Target, the acyl-coenzyme A thioesterase THEM4 from an Anaerolineae bacterium: MPDDPNQGCFACGSANPIGLRLCFAYGDGSAEACFIPETVHQGYPGLLHGGLVATLLDEAMAHAVVHSFGPAVTGELHVRLRGRGVLLGQPVVVRGRIVEHRGRYIRAKAELVGSDGALLACGEGKFMRVELGAEKPEAQNEGPAFSGAAAGRSG

Starting design, a 65-residue minibinder: SEELVGKLKRLISFYERLVRIMEREVRNLLASGRYEEARRAFEKYMELLAAQMRLIEETLRKILQ

This is the structural model for those sequences.
Amino acid sequence: MPDDPNQGCFACGSANPIGLRLCFAYGDGSAEACFIPETVHQGYPGLLHGGLVATLLDEAMAHAVVHSFGPAVTGELHVRLRGRGVLLGQPVVVRGRIVEHRGRYIRAKAELVGSDGALLACGEGKFMRVELGAEKPEAQNEGPAFSGAAAGRSG
Amino acid sequence: SEELVGKLKRLISFYERLVRIMEREVRNLLASGRYEEARRAFEKYMELLAAQMRLIEETLRKILQ
Repeated sequence: MPDDPNQGCFACGSANPIGLRLCFAYGDGSAEACFIPETVHQGYPGLLHGGLVATLLDEAMAHAVVHSFGPAVTGELHVRLRGRGVLLGQPVVVRGRIVEHRGRYIRAKAELVGSDGALLACGEGKFMRVELGAEKPEAQNEGPAFSGAAAGRSG
Repeated sequence: SEELVGKLKRLISFYERLVRIMEREVRNLLASGRYEEARRAFEKYMELLAAQMRLIEETLRKILQ
């Protein structure tokens, strides 16, 4: 467990003053977190911003992947929003799970579930394992790269 | 009604899910000696559980009307 070099991460960093501060519990190939959307997270009035829905799904998949396979970056992220949106003020749970892996590639799925059990959104992602010493462009200095937030986005 | 009772059951099941998530997170933090983080996590979960309990209470009131 690192001393949390990800303290500033928008999604899971505990020290980010505008972050979501997600805390993940891990299962076998899975990760889940609870969250209450608040006014500061809204898109349309009363609804969680759709980009933050995507952030929740991506982070849950990334946590499941990184917990099982070590550092990895997001290669693809596909999100489907179900229904009329995610209401502010009610708890939600996001869960990510690994569905398959092949070499450096890992596929994961995630679901966002509302307080009454309804599926609010789902996602799928493709992740690539990375070597810690190569995760940052340290072209100027060849020192070991810091392993910060390993999960990310890419095409 | 049957719809409200079904909703109540789902709300209670979700409450149980929140509790299980809390238990895993807080237990892991305590096992790692991260006591201040465990306290903050517990406080966050108390807020989550309170919000869910209010939804349960609202639904129960509608059933009992």

The site lay across target strands carrying Ala25, Glu32, Cys34 and Val93, bordered by loops carrying Arg21, Cys23, Ile36, Pro91, Ser115 and Asp116. The binder faced it with two helices. Structures and binding effects throughout were a model's predictions, presumably sensible but never measured.

## Round 1: Phe14→Met, Leu55→Tyr

Phe14, on the binder's first helix, nestled among target residues Pro91 to Val93 and Val113 to Ser115, while Leu55, on the second, touched target Gln90. With methionine and tyrosine in their places, predicted binding was weaker, and the starting design remained the current lead. The variant could not be placed reliably, leaving the cause open.

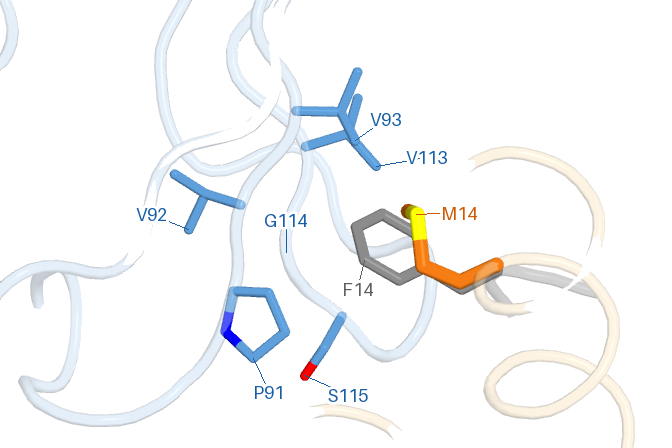
Phe14→Met beside target Pro91, Val93 and Ser115, with the old side chain gray, the new one orange and target residues blue. Here and below, any dashes link polar atoms that lie close in one sampled model; the text counts only contacts that most of the models share.

## Round 2: Leu48→Glu

The binder's second helix rested Leu48 against target Cys34, Phe35, Ile36 and Pro91. Glutamate brought a predicted loss. No dependable binding mode emerged, perhaps because a negative charge is costly to bury in this largely nonpolar patch.

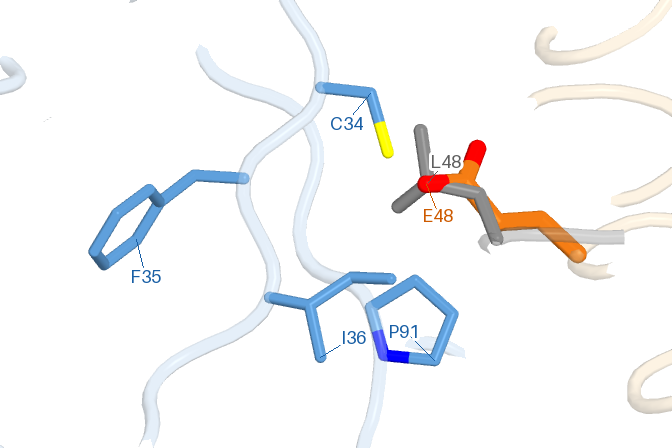
Leu48→Glu beside target Cys34, Phe35, Ile36 and Pro91.

## Round 3: Gln52→Met, Leu55→Ile

On the same helix, Gln52 hydrogen-bonded to the target's Ser115 backbone, and Leu55 met target Gln90. Predicted binding became far weaker, with no trustworthy placement. Methionine cannot replace glutamine's hydrogen bond, a plausible cause, although the branched isoleucine may have contributed.

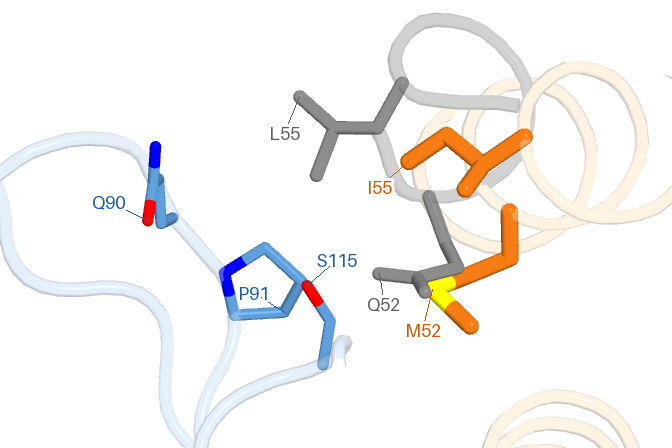
Gln52→Met and Leu55→Ile near target Gln90, Pro91 and Ser115.

## Round 4: Lys44→Asp

Lys44, also on the second helix, donated a hydrogen bond to the backbone of target Arg21. The modelled interface deteriorated and the binder's position became uncertain. Aspartate, short and negative, probably made a poor neighbour for a backbone carbonyl.

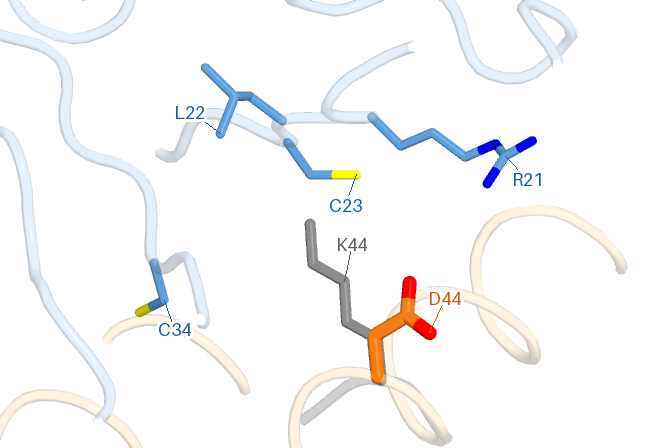
Lys44→Asp, overlaid on the earlier pose, near target Arg21, Cys23 and Cys34.

## Round 5: Leu11→Gln, Glu47→Arg

Leu11 on the first helix leaned on target Ser115 and Asp116, while Glu47 on the second only grazed target Ile36. The pair gave a predicted gain and was carried forward in the current lead. Gln11 touched Asp116, Arg47 found no lasting partner, and binder Gln52 now packed against Ser115. Glutamine may have suited this polar loop better, though the charge reversal at position 47 could also have helped.

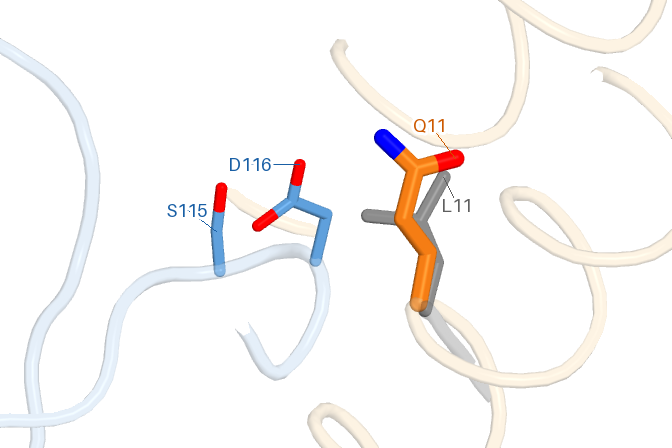
Leu11→Gln beside target Ser115 and Asp116.

## Round 6: Arg10→Tyr

From the first helix, Arg10 hydrogen-bonded to the backbone of target Asp116. Tyrosine caused a large predicted loss. The complex was too uncertain to interpret, but a rigid ring presumably could not reproduce arginine's flexible reach to that backbone.

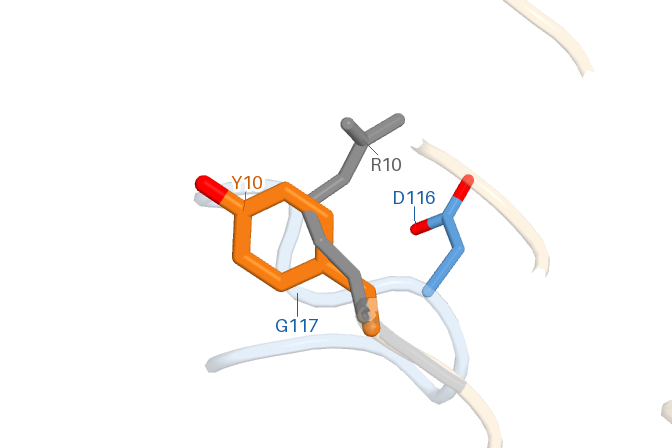
Arg10→Tyr, overlaid on the earlier pose, near target Asp116 and Gly117.

## Round 7: Leu18→Phe, Ala51→Pro

Leu18 on the first helix contacted target Cys34 and Pro91, and Ala51 on the second also met Pro91. The modelled interface deteriorated sharply, leaving no convincing arrangement. Proline may have disrupted its helix, or phenylalanine may have crowded the contact.

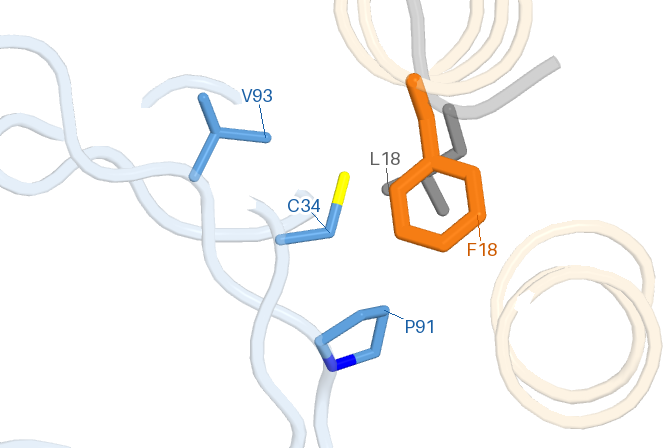
Leu18→Phe beside target Cys34, Pro91 and Val93.

## Round 8: Arg10→Ala, Leu55→Tyr

Binder Arg10 held the target's Asp116 backbone, and binder Leu55 lay against Gln90. Together, the substitutions weakened predicted binding. Ala10 merely brushed target Ser115 to Gly117, whereas Tyr55 kept the Gln90 contact, making the lost hydrogen bond the likelier explanation.

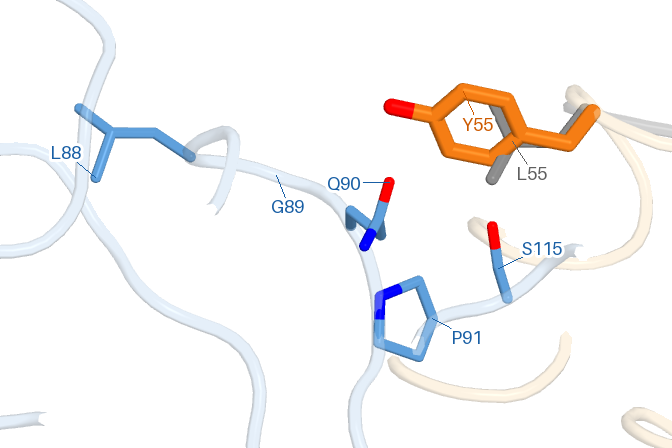
Leu55→Tyr near target Gln90, Pro91 and Ser115.

## Round 9: Leu55→Asn

Binder Leu55, the neighbour of target Gln90, was replaced alone. Predicted binding was essentially unchanged, and the current lead stayed. Asn55 only skimmed target Ser115. Binder Leu18 and Ala51 lost touch with target Pro91, while binder Arg10 and Ile21 picked up target Gly117 and Ala33, respectively. The Gln90 contact appeared dispensable.

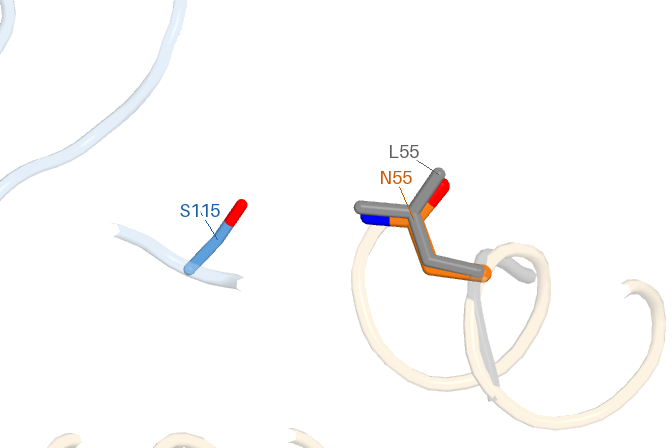
Leu55→Asn near target Ser115, with the old binder overlaid on the new pose.

## Round 10: Glu25→Ser, Lys44→Gln

Glu25 on the first helix touched target Cys23 and hydrogen-bonded to the target's Ala25 backbone, while binder Lys44 bonded to that of Arg21. Predicted binding was far stronger, and this variant became the current lead.

Ser25 fitted against Cys23 and Ala25, and Gln44 lightly contacted target Leu20, Arg21 and Cys34. Binder Tyr45 gained a hydrogen bond to the Cys23 backbone. The smaller serine may have let the helices settle against this stretch, although neither substitution was tried alone.

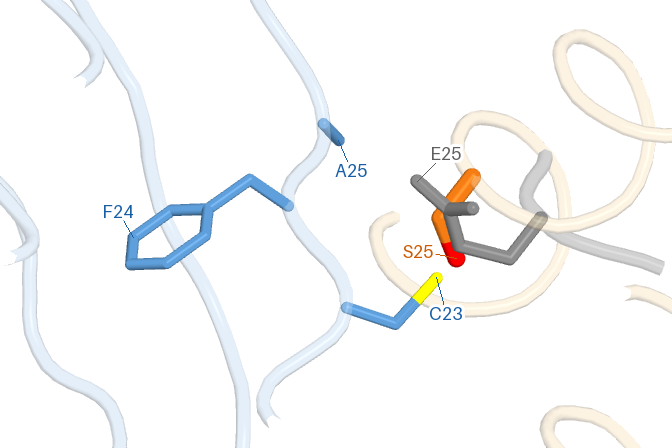
Glu25→Ser beside target Cys23, Phe24 and Ala25.

## Round 11: Phe14→Leu, Arg17→Met

Binder Phe14 bridged the target segments around Val93 and Ser115. A turn along the helix, Arg17 touched Val93 and formed a salt bridge with target Glu32, near the target's similarly charged Arg95. The result was a predicted loss. Leu14 retained only Val93 and Ser115, and Met17 only Val93. Binder Arg20 took over the salt bridge, apparently without making up for the combined changes.

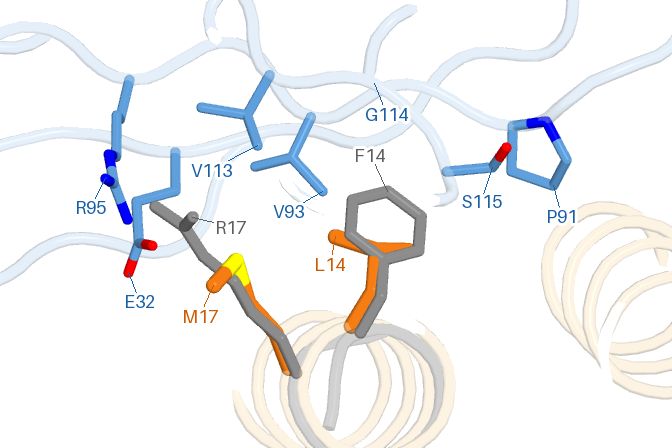
Phe14→Leu and Arg17→Met near target Glu32, Val93, Arg95 and Ser115.

## Round 12: Arg24→Val

Arg24 on the first helix lay against target Ala25. Valine left predicted binding about level and was not kept. It preserved the Ala25 contact, suggesting that this packing needed neither length nor charge.

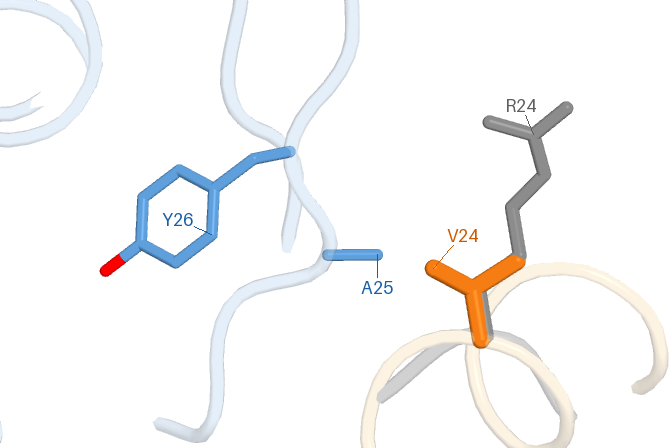
Arg24→Val beside target Ala25 and Tyr26.

## Round 13: Phe14→Ser, Leu55→Gln

The binder's Phe14 ring covered target residues including Pro91, Val93 and Val113, and its Leu55 adjoined Gln90. A large predicted loss followed. Ser14 hydrogen-bonded to the target's Ser115 backbone, and Gln55 still reached Gln90. The new bond was probably poor compensation for broad nonpolar packing.

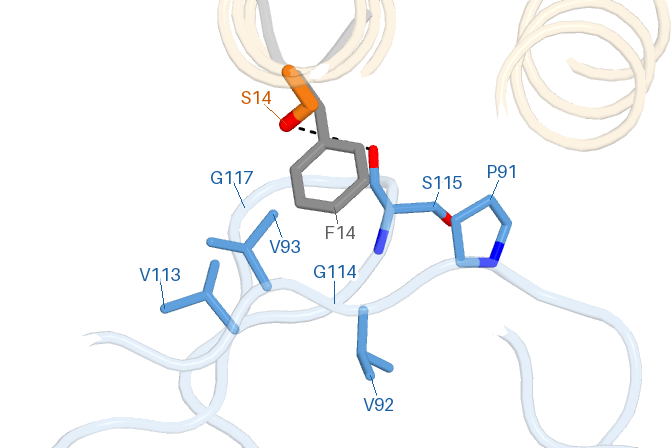
Phe14→Ser among target Pro91, Val93, Val113 and Ser115.

## Round 14: Ala51→Phe

Binder Ala51 presented just a methyl group to target Pro91. With phenylalanine, the modelled interface deteriorated greatly. Yet the ring reached target Ile36, Gly89 and Pro91, and binder Tyr45 gained a hydrogen bond to the target's Cys34 backbone. These contacts did not explain the loss, though strain from the added bulk was a possibility.

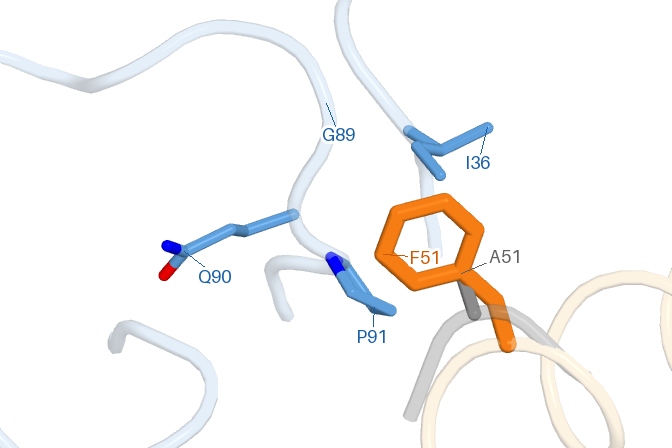
Ala51→Phe near target Ile36, Gly89 and Pro91.

## Round 15: Gln11→Leu, Ser25→Glu

Binder Gln11, against target Asp116, and binder Ser25, against target Cys23 and Ala25, reverted to their starting identities. Predicted binding was much weaker. Leu11 still touched Asp116, but Glu25 kept only Cys23, and binder Tyr45 lost its hydrogen bond to that residue's backbone. This supported the idea that a small residue at position 25 made room for the bond.

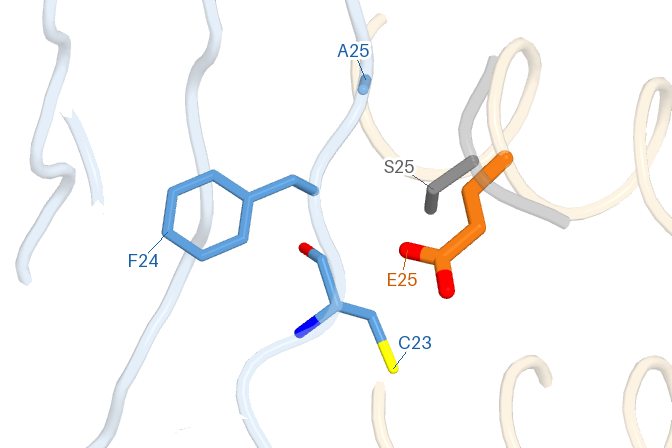
Ser25→Glu beside target Cys23, Phe24 and Ala25.

## Round 16: Phe14→Ile, Leu48→Val

Binder Phe14 spanned the target surface from Pro91 across to Ser115, while binder Leu48 covered Cys34 to Ile36 and Pro91. There was no clear predicted gain or loss, so the current lead stood. Ile14 contacted target Ser115 and Gly117, and Val48 gave up only target Phe35. Binder Ile21 lost target Cys34, but binder Leu18 gained target Val93, repacking that may have offset the missing ring.

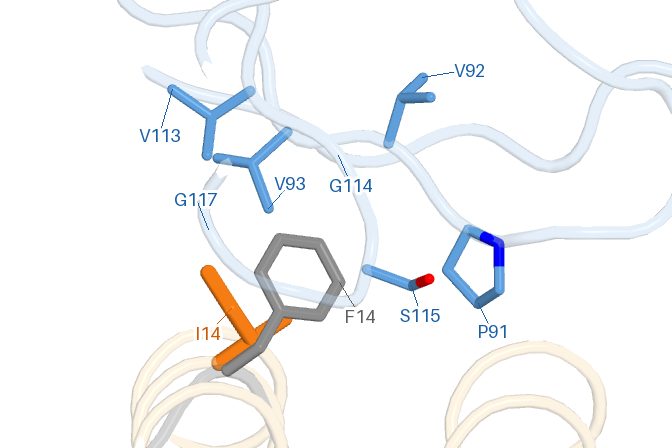
Phe14→Ile near target Val93, Ser115 and Gly117.

## Round 17: Leu48→His

Binder Leu48 still sat on target Cys34, Phe35, Ile36 and Pro91. The modelled interface improved, and histidine entered the current lead. His48 packed against Cys34 and Ile36 and hydrogen-bonded to the Cys34 backbone, as binder Tyr45 now did too. Binder Ile21 and Ser25 lost contact with target Cys34 and Cys23, respectively. Histidine probably combined packing with backbone bonding while avoiding glutamate's negative charge.

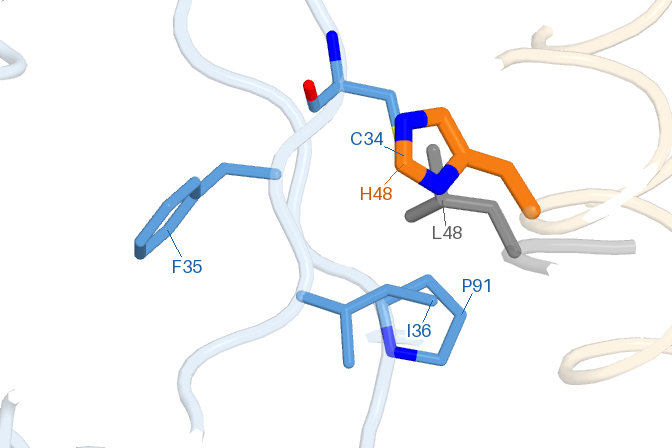
Leu48→His beside target Cys34, Phe35, Ile36 and Pro91.

The best design overall came from round 17: SEELVGKLKRQISFYERLVRIMERSVRNLLASGRYEEARRAFEQYMRHLAAQMRLIEETLRKILQ

It carried Leu11→Gln, Glu25→Ser, Lys44→Gln, Glu47→Arg and Leu48→His. Its interface was confidently modelled, and predicted binding was far stronger than at the start.

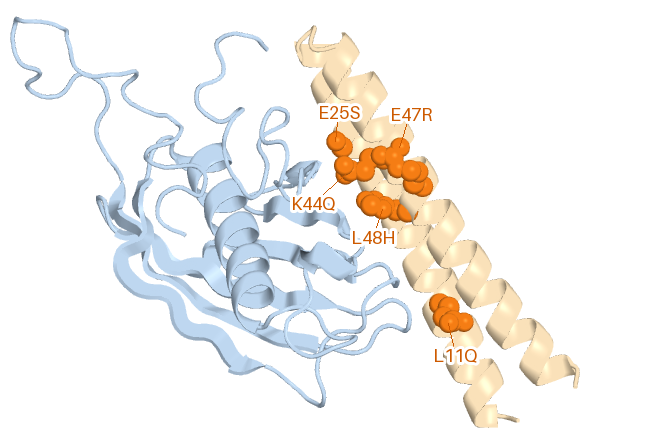
The final complex, with the target pale blue, the binder pale orange and side chains differing from the start as orange spheres.

Overall, the predictions favored a nonpolar centre surrounded by hydrogen bonds to the target's backbone. Binder Phe14, Leu18 and Ile21 covered the surface around target Cys34, Pro91 and Val93. Phenylalanine was the safest choice at position 14: isoleucine held level alongside Val48, while paired substitutions involving methionine, leucine or serine lost ground.

Around that centre, the favored binder side chains were hydrogen-bonding ones: Arg10 to target Asp116, Gln44 to Arg21, Tyr45 to Cys23 and Cys34, His48 to Cys34, and Gln52 to Ser115. The predictions also leaned toward small residues at binder positions 25 and 51, and possibly a polar one at 11, while tolerating valine at 24 and asparagine at 55. They disfavored acidic residues at 44 and 48, tyrosine at 10 and bulk at 51, and probably glutamate at 25 and proline at 51.